User: The target is a phage tail assembly chaperone from Burkholderiaceae.

Target sequence: MLNRSQIFATNDLKSEVVEVPEWGGQVKVTVMTGLARDAFQKTNSDAPRAVSFFEGTLIVATVVGDDDQPLFTEDDIPLLQQRSADVVSRLARVAMRLNGLGVKATEDAEKNSEAAPSGSSGSDSPAS

Starting minibinder: MEEEVRRLVRGMSEEDLEELRRMARRRLMFRFGVDLPLTVEEILNRMPDEVVLAAYKYVVYVRR

Structure prediction before any mutation:
């Protein structure tokens, strides 16, 4: 059984580094805390019904720098809406996947089998 | 791989595509509390592959 100290000693916020060569470097996309999710939902509750705005709210809620602090605020959403749509969408998809649209899907079974491609897929080398 | 999913979606009938759009919209509402109408191209290019594939499978296997 876990206890309080064991729980709060963990870090349960997964993150993923994303390369953004169009911006000249990389950023980190993280799982939202409960506070970030509350703010995200509040921003979206009266928002325009535009995909680019929704993507901006995801980026504000999830993109952090090396110090794990948010890189953007809500005031940056209009600026993000003027950046490359492909780049912004790529970051937003990572945020969506990390924060609840990722399914455990099975990749299905991948075809059901362990022939699961070696983890690396690439060519073949199954090295996984 | 994502390209295959995109090809599968682009081969759907107009009726099935309308159902796909409804399923994607419901999934955003369910998971994020956000009601956002989406076009097919927005779904294919802006939603994660898992969402696209799940909506496709629902339409194809549930017949609508």
């Amino acid at each position: 059984m876990l206890n309080r100290s064991q729980i709060f000693a963990t870090n349960d916020l997964k993150s993923e580094v994303v390369e953004v060569p169009e911006w000249g470097g990389q950023v980190k996309v993280t799982v939202m805390t409960g506070l970030a999710r509350d703010a995200f939902q509040k921003t979206n509750s009266d928002a325009p019904r535009a995909v680019s705005f929704f993507e901006g709210t995801l980026i504000v809620a999830t993109v952090v720098g090396d110090d794990d602090q948010p890189l953007f605020t809500e005031d940056d959403i209009p600026l993000l809406q003027q950046r490359s749509a492909d780049v912004v969408s790529r970051l937003a998809r990572v945020a969506m996947r990390l924060n609840g649209l990722g399914v455990k899907a099975t990749e299905d079974a991948e075809k059901n089998s362990e022939a699961a491609p070696s983890g690396s897929s690439g060519s073949d080398s199954p090295a996984s | 791989m994502e390209e295959e999913v995109r090809r599968l979606v682009r081969g759907m009938s107009e009726e099935d595509l309308e159902e796909l759009r409804r399923m994607a919209r419901r999934r955003l509402m369910f998971r994020f509390g956000v009601d956002l109408p989406l076009t097919v191209e927005e779904i294919l290019n802006r939603m994660p592959d898992e969402v696209v594939l799940a909506a496709y499978k629902y339409v194809v296997y549930v017949r609508r």

All structures and binding effects here are computed, with nothing measured in an experiment. What does D to Y at position 35 of the binder do?

Reply: Predicted binding is greatly reduced. The binder's loop residue D35 only grazes target R49, yet the mutant has no reliable bound arrangement. Losing a negative charge near that arginine may matter, but so faint a contact does not explain the size of the effect.

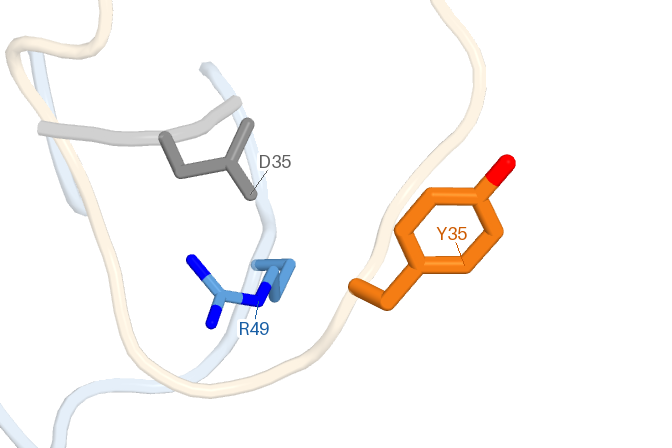
D to Y at position 35 beside target R49, with the old side chain gray, the new one orange and target residues blue. Only one of the repeated predictions is pictured each time, with dashes for its possible hydrogen bonds; some don't hold up in repeat predictions, and the text doesn't count them.

User: What about P to M at position 37, in the same loop?

Reply: This is expected to hurt badly. Binder P37 rests against target R49, and with methionine the binder cannot be placed with confidence. Proline restricts the backbone, so it may hold the loop in a shape that fits the target.

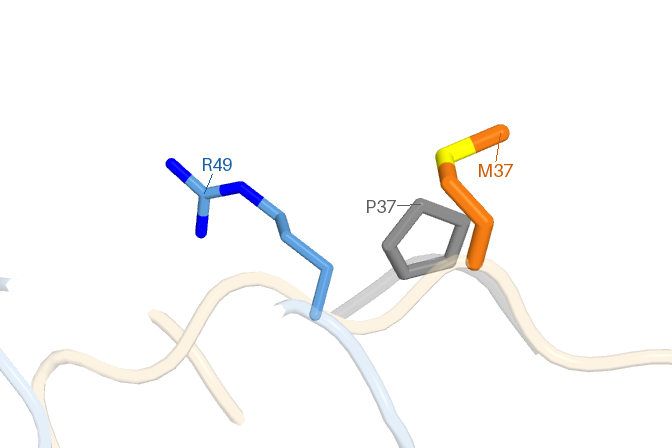
P to M at position 37, with target R49.

User: And R to V at position 31, in helix 2?

Reply: The replacement is predicted to be helpful, and it enters the parent sequence. Binder R31 lies against target G100 and L101 and hydrogen bonds to the G100 backbone. V31 gives up that bond but keeps the packing, and its own backbone bonds to target R37. Binder F32 also gains contact with target L58, suggesting that a compact neighbor lets the ring settle in better.

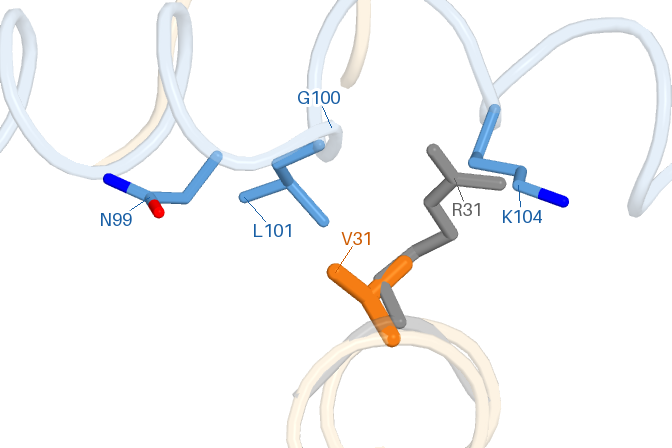
R to V at position 31, with target N99, G100, L101 and K104.

User: How does F to I at position 32 fare?

Reply: It is predicted to be very harmful. From helix 2, binder F32 touches target F40, F54, L58, M96, N99 and L101, a largely hydrophobic cluster. The mutant has no convincing placement, probably because a short, branched side chain cannot fill the ring's space.

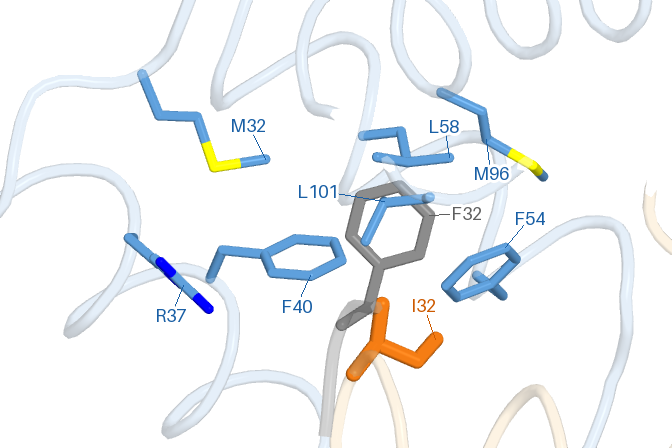
F to I at position 32, with target F40, F54, L58, M96 and L101.

User: What happens with M to V at position 47?

Reply: Predicted binding is sharply reduced. Binder M47, in the loop after helix 3, leans on target M96. Valine merely brushes target R93, and the binder shifts. Methionine's length and flexibility may help seat this loop.

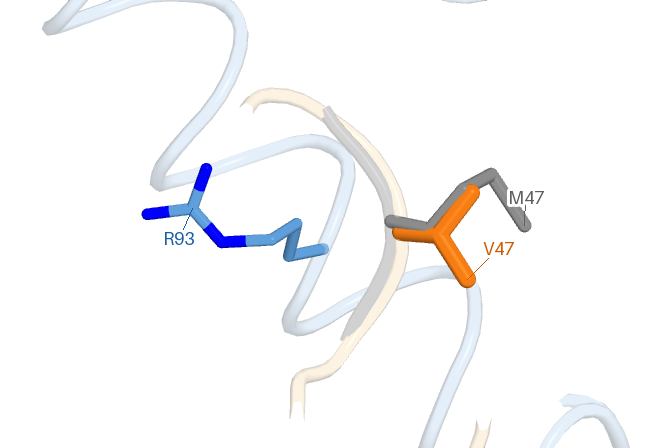
M to V at position 47, with target R93.

User: And P to I at position 48, next along that loop?

Reply: That is expected to hurt a great deal. Binder P48 nestles against target R93, M96 and L101, whereas the mutant finds no dependable fit. The proline ring likely provides both a compact nonpolar surface and a firm turn into helix 4.

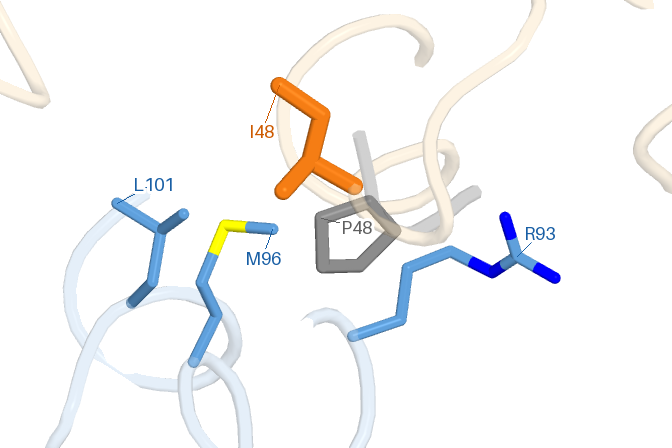
P to I at position 48, with target R93, M96 and L101.

User: What does R to P at position 46 do?

Reply: It is predicted to be severely harmful. Binder R46, in helix 3, touches target V51, forms a salt bridge with target E55 and hydrogen bonds to target S89. With proline, the binder's placement becomes uncertain. Proline can make neither polar interaction and may also distort the helix.

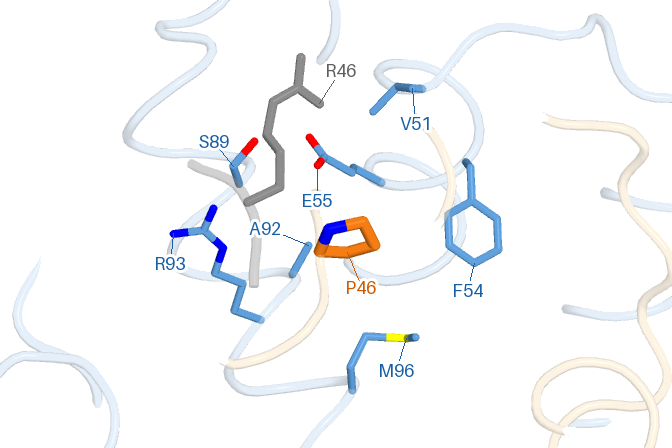
R to P at position 46, with target V51, E55 and S89.

User: How about R to A at position 27, in helix 2?

Reply: Predicted binding is greatly improved, and this mutant becomes the parent sequence. Binder R27 has a salt bridge with target D108 and a hydrogen bond to the backbone of target A105, while alanine only skims target L101, T106 and A109.

The binder shifts, however, so that its M23 meets target E110 and its R26 forms a salt bridge there. Removing the long side chain seems to permit a better overall fit, even though binder E19 now sits near the like-charged E110 and binder M47 leaves target M96.

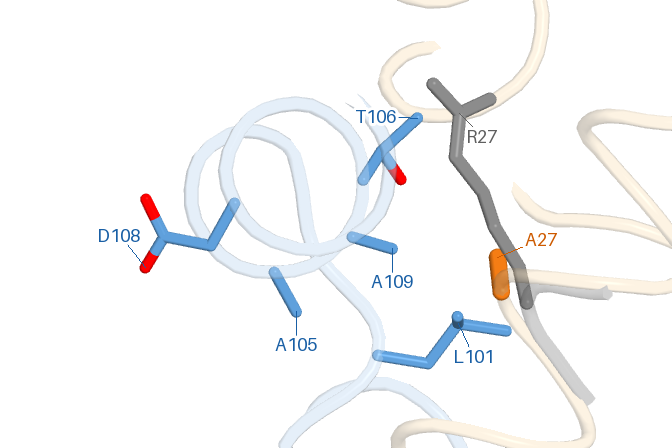
R to A at position 27, with target L101, A105, T106, D108 and A109.

User: And F to V at position 30, in the same helix?

Reply: This is predicted to be harmless, with no clear gain, so the parent sequence stays. Binder F30 covers target A105, D108 and A109, and valine reaches only A109. A new salt bridge between binder E50 and target R97 may compensate, or the ring may simply contribute little.

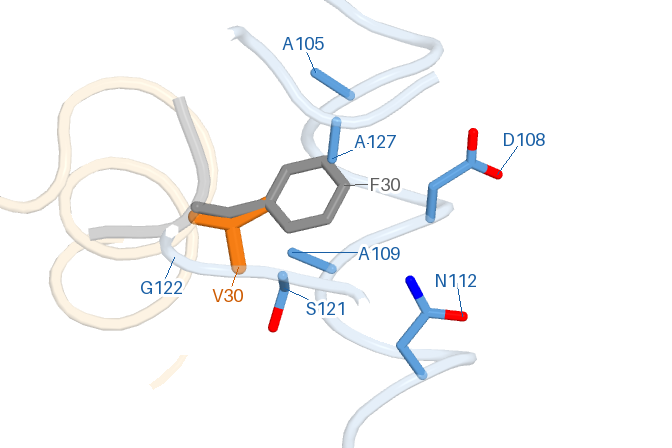
F to V at position 30, with target A105, D108 and A109.

User: What about L to I at position 28?

Reply: It is expected to help, and the parent sequence takes it on. Either side chain reaches from helix 2 to target F54, and the mutant loses a contact between binder V51 and target T106. The contacts do not explain the gain, though isoleucine's shape may suit the aromatic ring better.

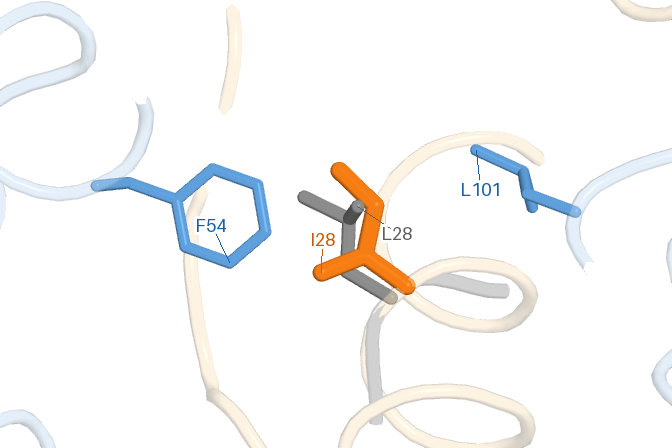
L to I at position 28, with target F54 and L101.

User: How does R to L at position 26 compare?

Reply: Predicted binding is reduced. Binder R26, in helix 2, pairs with target E110, while leucine touches target S113 and P126 instead. Binder F30 also loses target A109. The salt bridge appears to be worth more than the new packing, even with binder E19 no longer near E110.

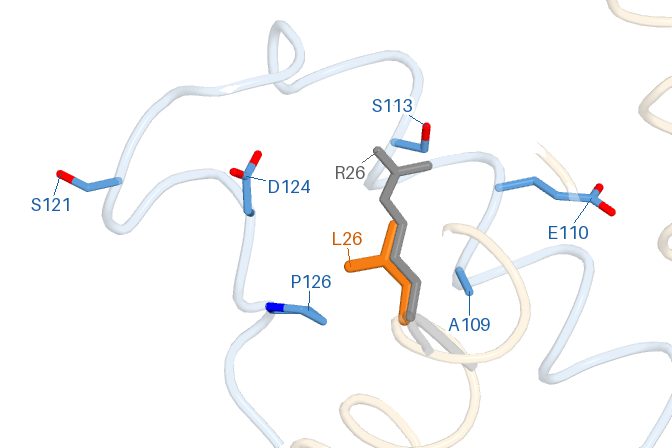
R to L at position 26, with target E110, S113 and P126.

User: What does F to L at position 32 do?

Reply: The replacement is predicted to be harmful. Leucine keeps target F40 and F54 and makes a backbone hydrogen bond to target Q41, but loses target L58, M96, N99 and L101. Binder L36 and L38 also come away from target V51. Leucine seems to have suitable chemistry but too little reach.

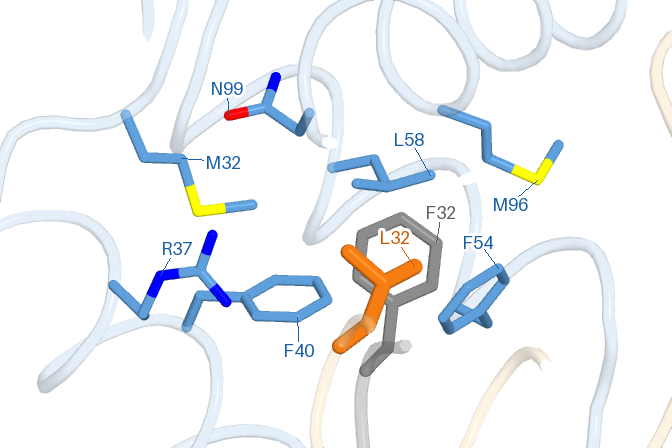
F to L at position 32, with target F40, F54, L58, M96 and N99.

User: And F to H at position 32?

Reply: Predicted binding is drastically reduced. Where phenylalanine spans the target's cluster around F40, F54 and M96, histidine yields no trustworthy complex. Its ring is smaller and more polar. Taken with isoleucine and leucine, this suggests that the site needs both size and hydrophobicity.

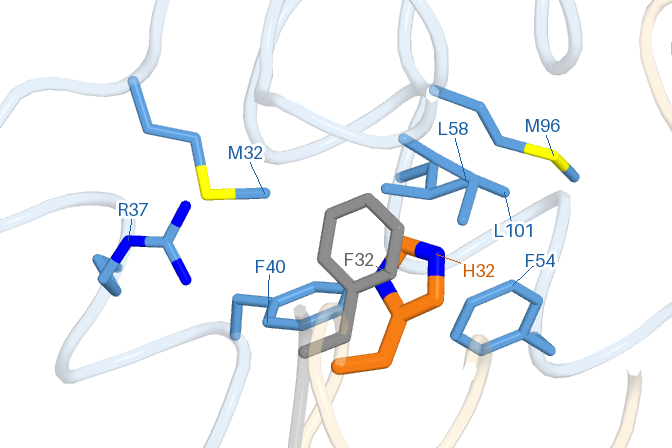
F to H at position 32, with target F40, F54, L58, M96 and L101.

User: What about V to Y at position 51, in the binder's helix 4?

Reply: Predicted binding is essentially unchanged, and the parent sequence keeps valine. Binder V51 touches target L101 and G102, while tyrosine touches target L101, A105 and T106. Binder M47 also gains target L101, and binder Y58 gains target T106. There appears to be room for bulk here, but no reward for it.

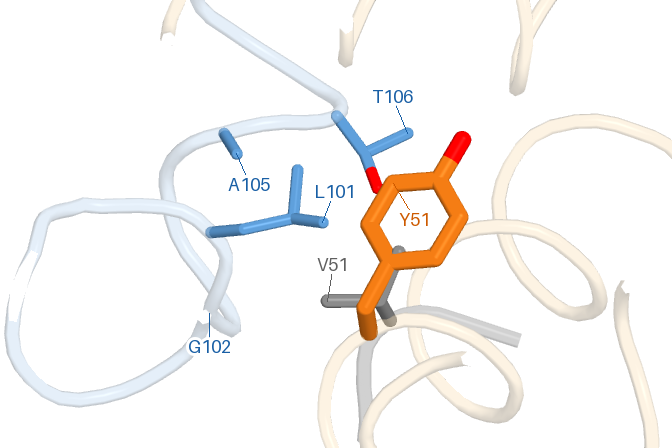
V to Y at position 51, with target L101, G102, A105 and T106.

User: How does P to Q at position 48 fare?

Reply: It is expected to hurt considerably. Binder P48 now sits against target R93 and M96, and glutamine keeps R93 but trades M96 for target R97. Since nonpolar isoleucine and polar glutamine both fare poorly, proline's shape and rigidity are probably what this loop needs.

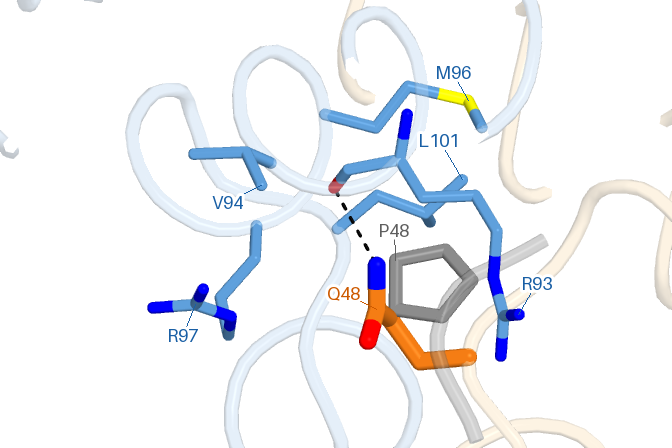
P to Q at position 48, with target R93, M96 and R97.

User: And R to Y at position 46?

Reply: This mutant's predicted binding is strongly reduced. Tyrosine lies against target V51 and S89 but lacks arginine's salt bridge with target E55. Binder V31 also loses its bond to target R37, and binder L38 its contact with target V51. As with proline, the missing positive charge is a plausible cause.

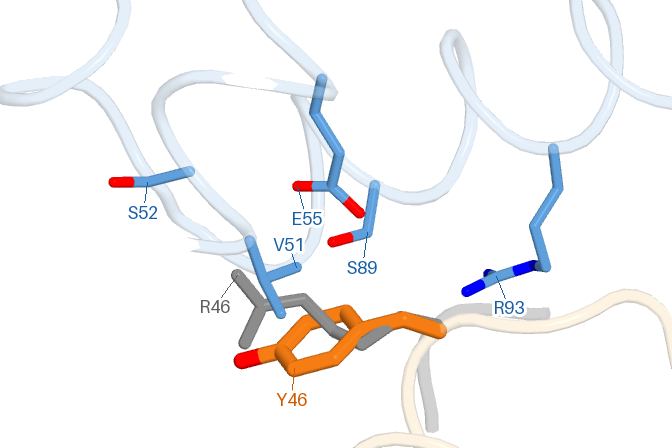
R to Y at position 46, with target V51, E55 and S89.

User: Which design ranks best overall, and what does this target want from a binder?

Reply: The best design combines R to V at position 31, R to A at position 27 and L to I at position 28. Its predicted binding is greatly improved over the start, and its interface is modelled with confidence.

Final sequence: MEEEVRRLVRGMSEEDLEELRRMARRAIMFVFGVDLPLTVEEILNRMPDEVVLAAYKYVVYVRR

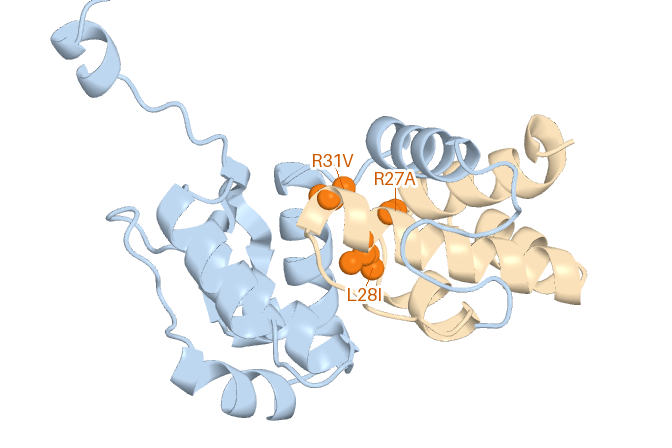
The whole final complex, with the target pale blue, the binder pale orange and side chains that differ from the start as orange spheres.

The predictions favor phenylalanine at binder position 32, filling the target's hydrophobic cluster around F40, F54, L58, M96 and L101. Nearby on the binder, they favor isoleucine at 28 against target F54, and compact nonpolar residues in place of arginine at 27 and 31. Arginine is preferred at binder positions 46 and 26, where it pairs with target E55 and E110, respectively. A salt bridge alone does not justify a residue, though, as position 27 shows.

In the binder's loops, the predictions favor keeping D35, P37, M47 and P48, even where their contacts look light. Binder position 30 tolerates the smaller valine, and 51 the larger tyrosine. The replacements to avoid, on these predictions, are those that shrink position 32 or make it polar, remove the charge at 26 or 46, shorten 47, or give up the loop prolines.